Mutating a helical minibinder against a DUF2845 protein

The target is a DUF2845 domain-containing protein from Xanthomonadales, and the sequence used may be just one domain of it. The site is formed mostly by beta strands, where arginines lie among aromatic and aliphatic side chains.

Target sequence: MKRLALLCLLLPFLAAPAHALRCGTRVVTDGDRDFAVRERCGEPFYVDQFSSVSVRGADGPLETQVEDVYDVWYYNFGPRRLMVRLLFLNGRLQREETLGYGVTTLGDSCNLDALPAGTSAGEIIAYCGEPAARRNQRRANVRRDNFGNERHTPVRVEEWTYDFGDRRLLRVLTLHNGRLQDISAEGR

Starting binder, 67 residues: MVELSDLYRLSIEEQERFINFMYENYDPEKAQKLLFIFFIFGGDKSRNPEEREIMRRALEEFLEAER

Structure prediction before any mutation:
């Protein structure tokens, strides 16, 4: 009888890719509230926040502004699982994306020369830990139409300085909107 | 060939010009959504191939116009 062999052949075809994020045995999906995700997954090890502002009536006496708040949460599940980041819009989960493999301890696997442009701020924190210093400039591109409506797009520049000891040059990372753009070395 | 990862190599001035380019050449609500996804969340790893191709083509067109 070939029925058992047929069932064995069908099992690989039933293993469709999982699209929901799992925090151990718990699952989060798009639309979940940030509070519920935090209860299921615990505290993220790094968070970032951006906002966009839409304005109506900017050229008149009654101006209305709406701020959309974007939160980016990073999770580390140890070195045998991929890290993930979550994008929230106004407290509701919008996207889940996988990153590189996690770490046992934040900051214990730093190799700045291996970090390509586009590396996220949370991955840098996971591998290299907190920088010795941070500076940032928050900017926004502002677009106006002929009806008094404005749209603000964030353009944020950060510099993160890492100090690996007195016999080494300082390393300065430039990040645009939380993404690595450049790494330089500076004298002490 | 222009890759989406090239977006992250833009200078801050190039990024500001690219933002203006997107709003000049696309529907404003679509441009705003795509800019947030790709600048903030890293949409080069997005599971939506249409979004990735739209942004790759936009970046390609922008870089050609900048020459």
């Amino acid at each position: 009888m070939k029925r058992l062999a047929l069932l064995c052949l069908l099992l690989p075809f039933l293993a469709a890719p999982a699209h929901a994020l799992r925090c151990g045995t718990r699952v989060v999906t798009d639309g979940d509230r940030d509070f519920a995700v935090r209860e299921r997954c615990g505290e993220p090890f790094y968070v970032d926040q951006f906002s966009s502002v839409s304005v109506r009536g900017a050229d008149g006496p009654l101006e209305t502004q709406v701020e959309d708040v974007y939160d980016v949460w990073y999770y580390n599940f140890g070195p045998r699982r991929l890290m993930v980041r979550l994008l929230f819009l106004n407290g509701r989960l919008q996207r889940e994306e996988t990153l590189g493999y996690g770490v046992t301890t934040l900051g214990d696997s730093c190799n700045l020369d291996a970090l390509p442009a586009g590396t996220s701020a949370g991955e840098i924190i996971a591998y290299c830990g907190e920088p010795a210093a941070r500076r940032n400039q928050r900017r926004a591109n502002v677009r106006r139409d002929n009806f008094g409506n404005e749209r603000h797009t964030p353009v944020r520049v950060e510099e993160w300085t890492y100090d690996f000891g007195d016999r080494r040059l300082l390393r300065v990372l430039t990040l645009h909107n939380g993404r690595l753009q450049d790494i330089s070395a500076e004298g002490r | 060939m222009v890759e989406l990862s090239d977006l992250y190599r833009l200078s801050i001035e190039e990024q500001e010009r690219f933002i203006n380019f997107m709003y000049e050449n696309y529907d404003p609500e679509k441009a705003q959504k795509l800019l947030f996804i790709f600048f903030i969340f890293g949409g080069d790893k997005s599971r939506n191939p249409e979004e990735r191709e739209i942004m790759r083509r936009a970046l390609e067109e922008f870089l050609e116009a900048e020459r």

The binder's second helix lay along target N141, R143, V155 and H176, while its third helix and the following loop reached target F50, Y70, L87 and R95. Each step tested binder mutations against the current lead, initially this starting design. All structures and changes in binding described here were computed, not measured.

N20S+Y23I came first. N20 had hydrogen-bonded to target N141, while Y23 lay against target R143 and R151 and hydrogen-bonded to T153. The pair was predicted to bind worse, with no reliable pose. Shortening the amide and removing the phenol may both have cost contacts.

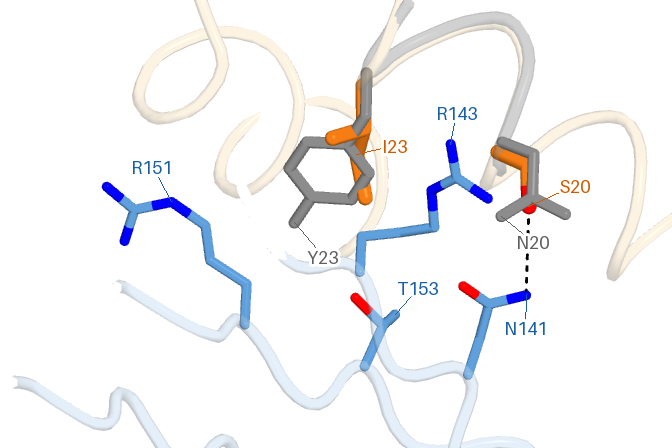
N20S+Y23I near target N141, R143, R151 and T153, with old side chains gray, new ones orange and target residues blue. Only one of the repeated predictions is pictured each time, with dashes for its possible hydrogen bonds; the discussion ignores those that don't recur across predictions.

Q32E+I40F replaced a glutamine hydrogen-bonded to target S52 and R151 and an isoleucine resting on target F50 and N177. It was predicted to be tolerated, without gain. E32 formed a salt bridge with R151 as binder E29 lost its own, and F40 exchanged target F50 for P154, so the trades may have cancelled.

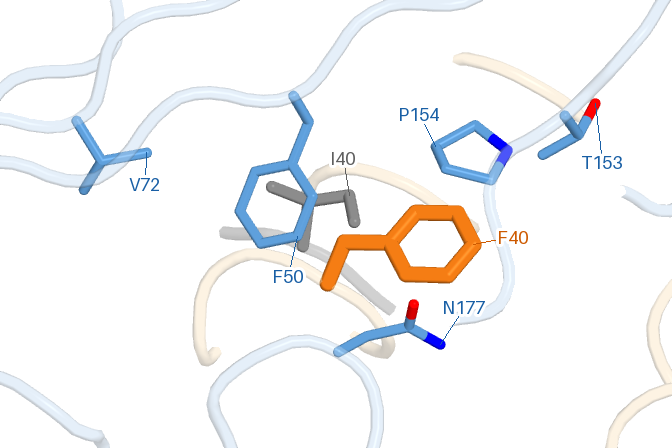
I40F with target F50, P154 and N177.

In E29Q+R47M, the glutamate had paired with target R151 and the arginine had only grazed target H19. Binding was predicted to be worse. Both charges were gone, but without a trustworthy pose the cause remained unclear.

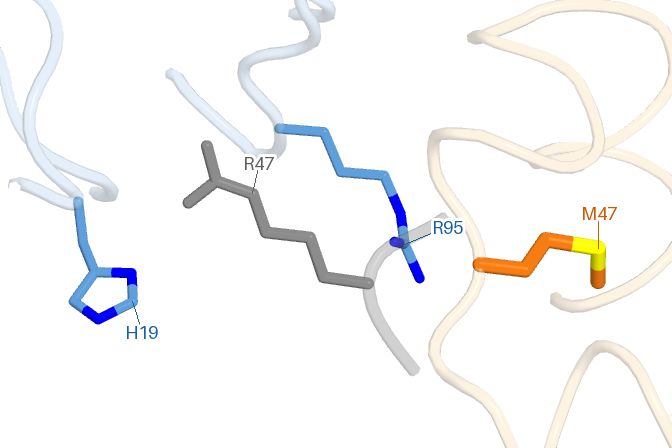
R47M, overlaid on the earlier design's pose, near target H19 and R95.

I19F+E29Y put rings in place of I19, which sat against target N141 and T153, and E29, the partner of target R151. This was predicted to be damaging, and the binder's placement was uncertain. Crowding at position 19 is one possible explanation.

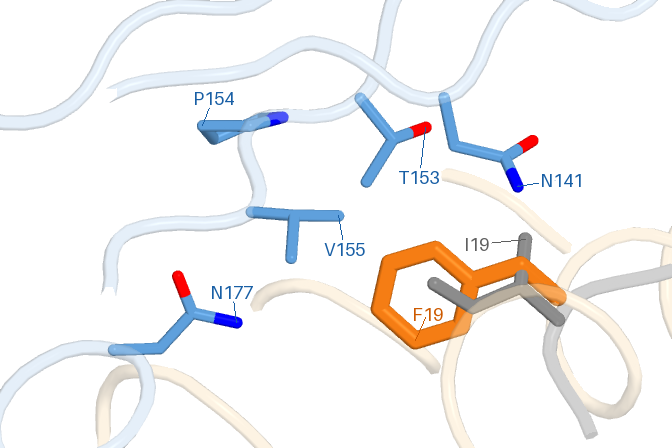
I19F beside target N141 and T153.

Next came E24D+F36V. E24 had scarcely reached target R143, and F36 had covered target S52, Y70 and P154. The variant was predicted to bind better and became the current lead. D24 made a salt bridge with R143, while V36 kept only Y70. The shorter acid may have placed its charge better, or the smaller hydrophobe eased the fit. The bridge from binder E29 disappeared, so it was evidently dispensable here.

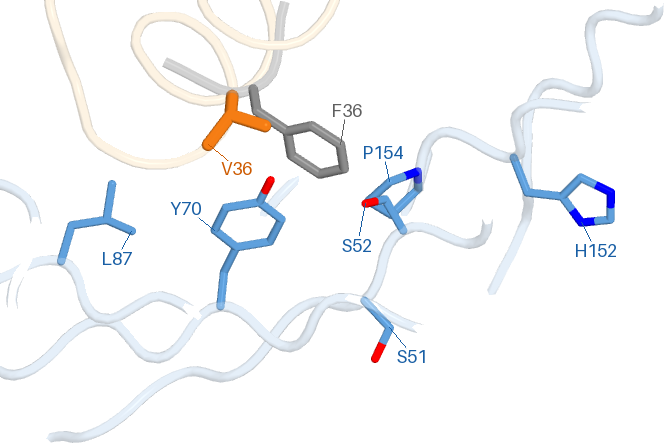
F36V with target S52, Y70 and P154.

N20D+R47S altered the hydrogen-bond partner of target N141 and an arginine now lying against target H19. Predicted binding was about the same. D20 kept the bond and added a salt bridge to target R143, while S47 made no lasting contact, perhaps offsetting the gain.

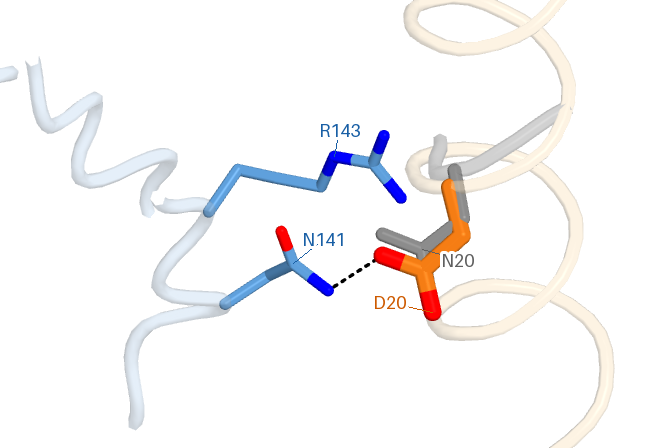
N20D with target N141 and R143.

E16G+R47Y changed E16, which paired with target R139 and touched V155, along with R47 on target H19. The combination was predicted to be tolerated, and the lead stayed. G16 only brushed target N141, while Y47 lay against H19 and hydrogen-bonded to it. Either the R139 bridge mattered little or new contacts compensated.

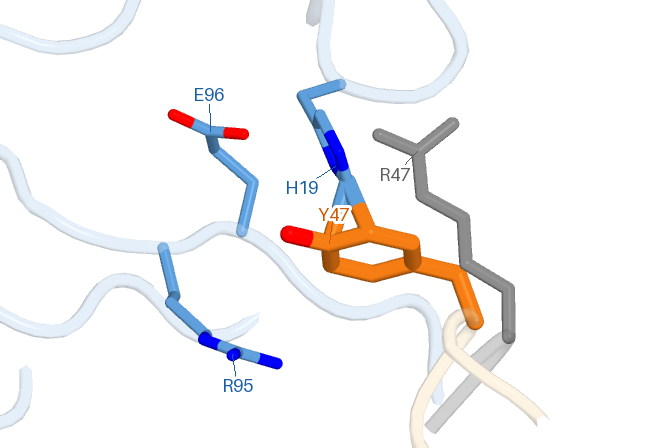
R47Y with target H19, R95 and E96.

Before P28F+K45L, the proline rested on target R151 and the lysine paired with target E123. The variant was predicted to bind far worse. F28 spread over target R143, R144, D145, N149 and R151, and L45 met target E97, but the K45 bridge was lost, as was one between binder D44 and target R179. Extra packing apparently could not replace those charge pairs, or proline's restraint on the start of the third helix.

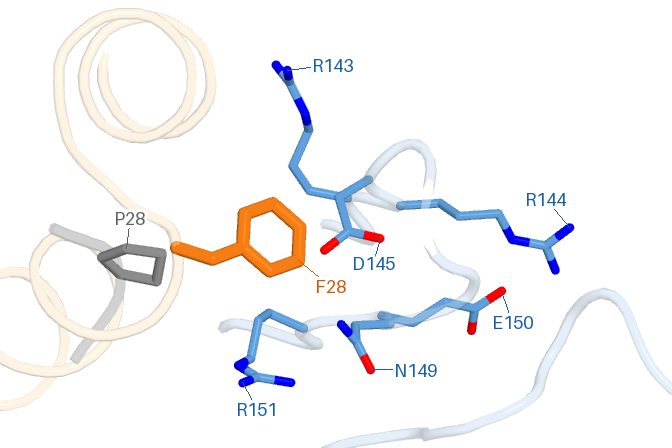
P28F among target R143, R144, D145, N149 and R151.

I12V+F38Y trimmed an isoleucine contacting target R139, V155, V157 and H176, and added a hydroxyl to a ring with no stable target contact. It was predicted to be damaging. V12 lost V155, Y38 hardly reached target R95, and binder D44 again let go of target R179. These contacts did not show which mutation was responsible.

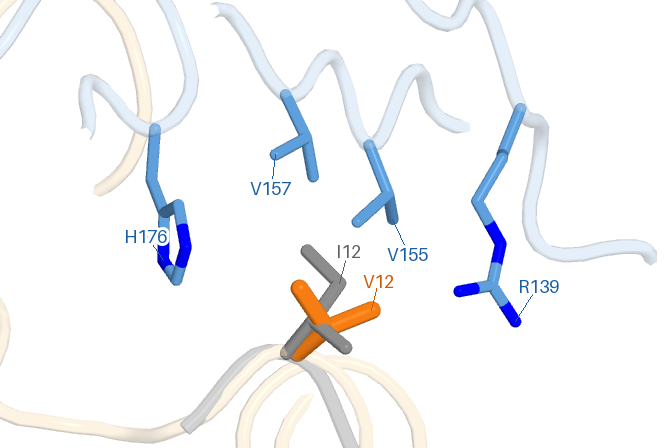
I12V with target R139, V155, V157 and H176.

With S46G+E51D, the serine had skimmed target R95 and E97, and the glutamate had formed a salt bridge with R95. The prediction was for worse binding. G46 lost steady contact and D51 gave up the bridge, probably because aspartate was too short. Glycine may also have loosened the loop.

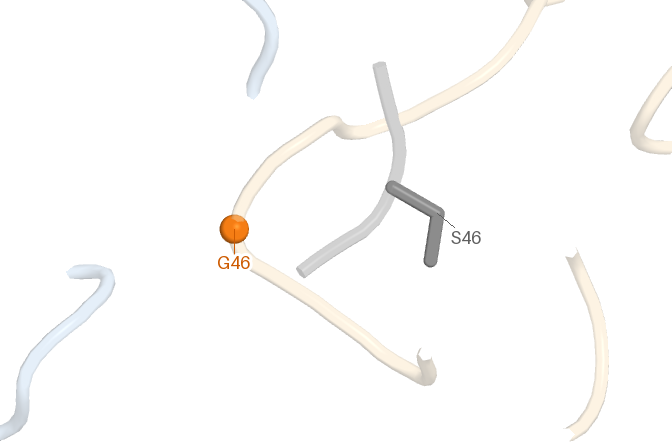
S46G, with the old binder overlaid on the new pose and no target residue near enough to draw.

Y8H+D24E changed a tyrosine that lay on target A117, G118 and R179, hydrogen-bonding to the last, and reversed the aspartate paired with target R143. It was predicted to bind worse. H8 kept the packing without the hydrogen bond, and E24 again fell almost out of contact. That supported a role for D24 without isolating it.

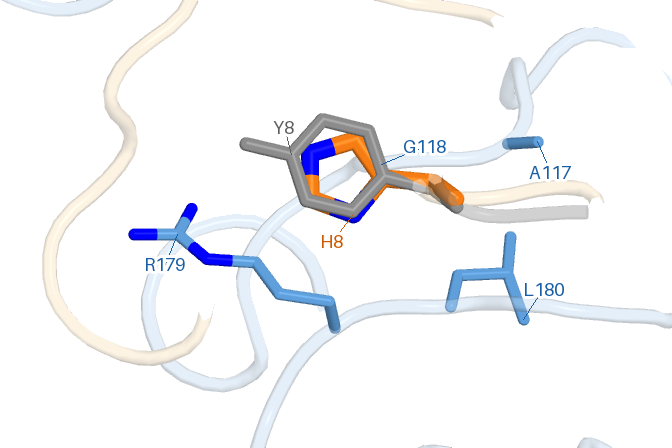
Y8H with target A117, G118 and R179.

P28E+F41N replaced the proline on target R151 and a phenylalanine nestled among target R85, L86, L87, R95, E96 and E97. This was predicted to be severely damaging. E28 came close to the like charge of target D145. N41 retained a backbone hydrogen bond to R85 but packed only on L87. Repulsion, lost burial and removal of the proline could all have contributed.

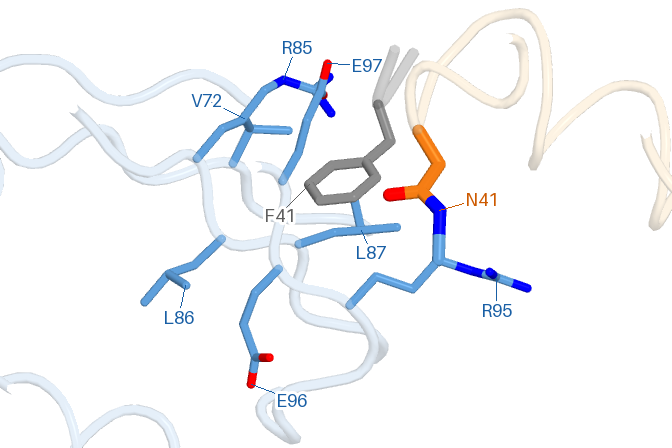
F41N amid target R85, L86, L87, R95, E96 and E97.

Y8L+E51M put aliphatic side chains in place of the tyrosine bonded to target R179 and the glutamate paired with target R95. Worse binding was predicted. L8 lost that bond and target A117, though it gained a backbone hydrogen bond with target Q181, and M51 only grazed R95. Like the earlier aspartate, methionine failed to keep the bridge, suggesting that both charge and reach mattered.

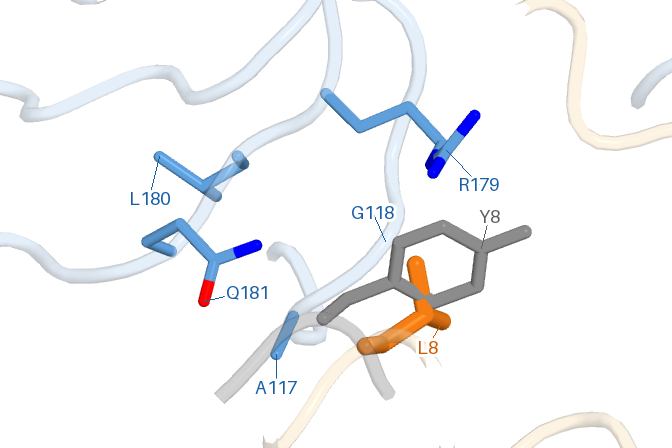
Y8L with target A117, G118, R179 and Q181.

F41M+R47E swapped the ring near target L87 for a flexible chain and reversed the charge beside target H19. It too was predicted to bind worse. M41 kept much of the packing but lost target L86 and E96, while E47 hydrogen-bonded to H19. Methionine probably filled the ring's space less well, and an acid may have been unwelcome near E96.

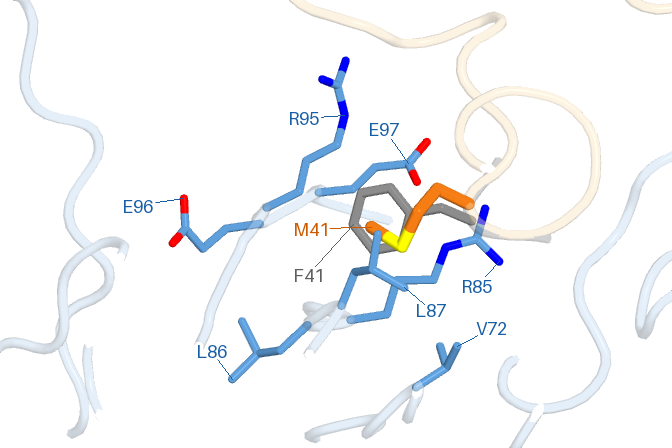
F41M with target R85, L86, L87, R95, E96 and E97.

I12V+I40T shortened the isoleucine on target R139, V155, V157 and H176 and made the one on target F50 polar. The pair was predicted to be advantageous and became the current lead. V12 kept only H176. T40 stayed on F50, hydrogen-bonded to target R156 and made backbone hydrogen bonds with target R85 and R179. Threonine, with a methyl and a hydroxyl, plausibly suited this mixed patch. Since I12V had also appeared in a losing pair, I40T was the likelier contributor, though never tested alone.

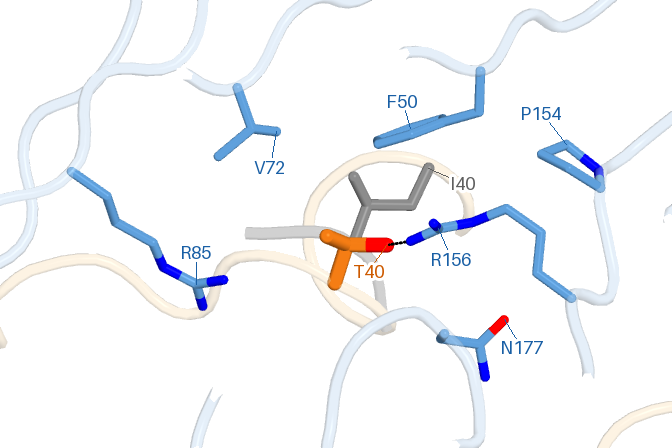
I40T with target F50, R85 and R156.

In E16F+N20D, both original residues hydrogen-bonded to target N141, and N20 also bonded to target R143. No real change in binding was predicted. F16 lay across target R139, A140, N141 and V155, and D20 again paired with R143. The new contacts may simply have replaced the old in value.

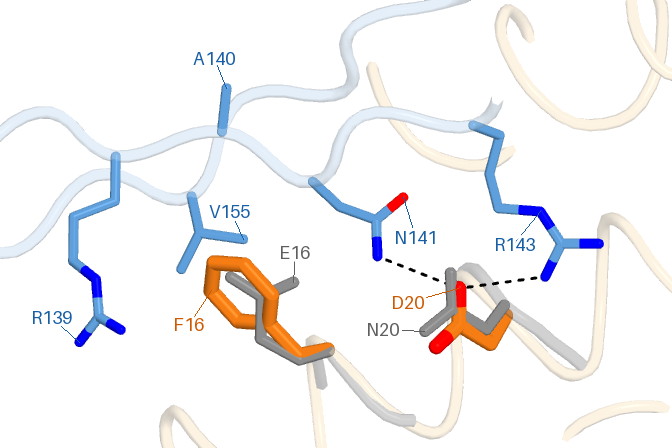
E16F+N20D with target R139, A140, N141, R143 and V155.

N20D+D44E combined that same change at target N141 and R143 with lengthening D44, which touched target E97 and hydrogen-bonded to the side chain and backbone of T98. It was predicted to be damaging. D20 behaved as before, but E44 had no persistent contact. As N20D had been tolerated in other pairs, the longer acid was the likelier cause.

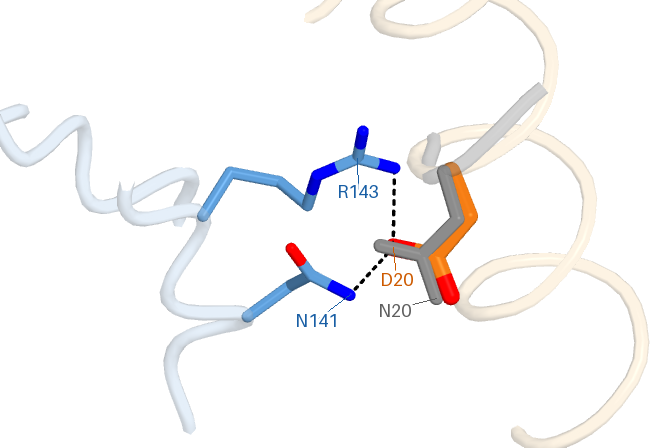
N20D beside target N141 and R143.

I37W+N48Y enlarged an isoleucine lying on target L87 and R95 and an asparagine at the fringe of R95. The variant was predicted to bind worse. W37 lost L87, while Y48 met target H19 and R95 and hydrogen-bonded to E96. Binder Q15, E16 and N20 each lost a hydrogen bond, hinting that the bulk shifted the second helix.

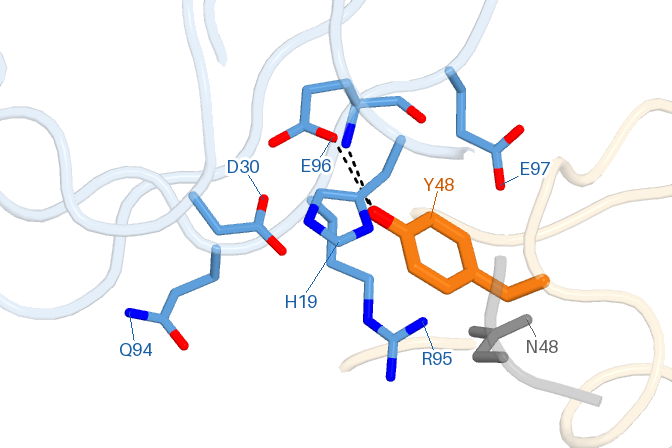
N48Y with target H19, R95 and E96.

The best design carried I12V+E24D+F36V+I40T and was predicted to bind far better than the start, with a confidently modelled interface.

Final binder: MVELSDLYRLSVEEQERFINFMYDNYDPEKAQKLLVIFFTFGGDKSRNPEEREIMRRALEEFLEAER

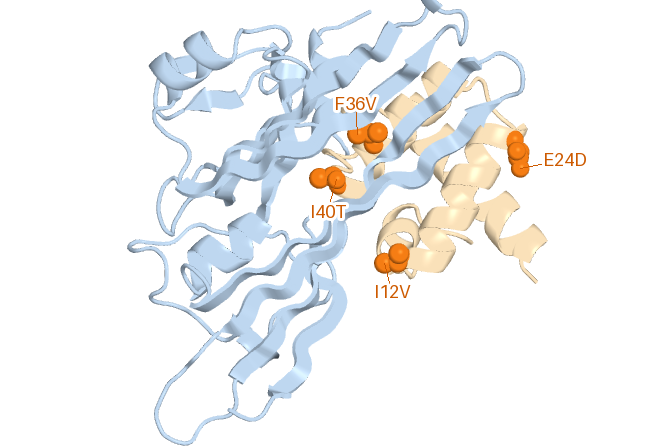
The final complex, with the target pale blue, the binder pale orange and side chains changed from the start as orange spheres.

Although mutations always came in pairs, the predictions favor a recognizable pattern. At the centre, they favor phenylalanine at binder position 41 against target L87 and its neighbours, compact hydrophobes at 36 and 37, and threonine at 40 between target F50 and R156. Acids need the appropriate reach: aspartate at 24 for target R143, aspartate at 44 for target T98 and glutamate at 51 for target R95. Along the second helix, they favor keeping I19, Y23 and asparagine or aspartate at 20, facing target N141, R143 and T153. Binder Y8 and P28 also appear worth keeping, while positions 16 and 47 accepted some variety. The predictions argue against an acid near target D145, against replacing the ring at 41, and against adding bulk merely for more contact.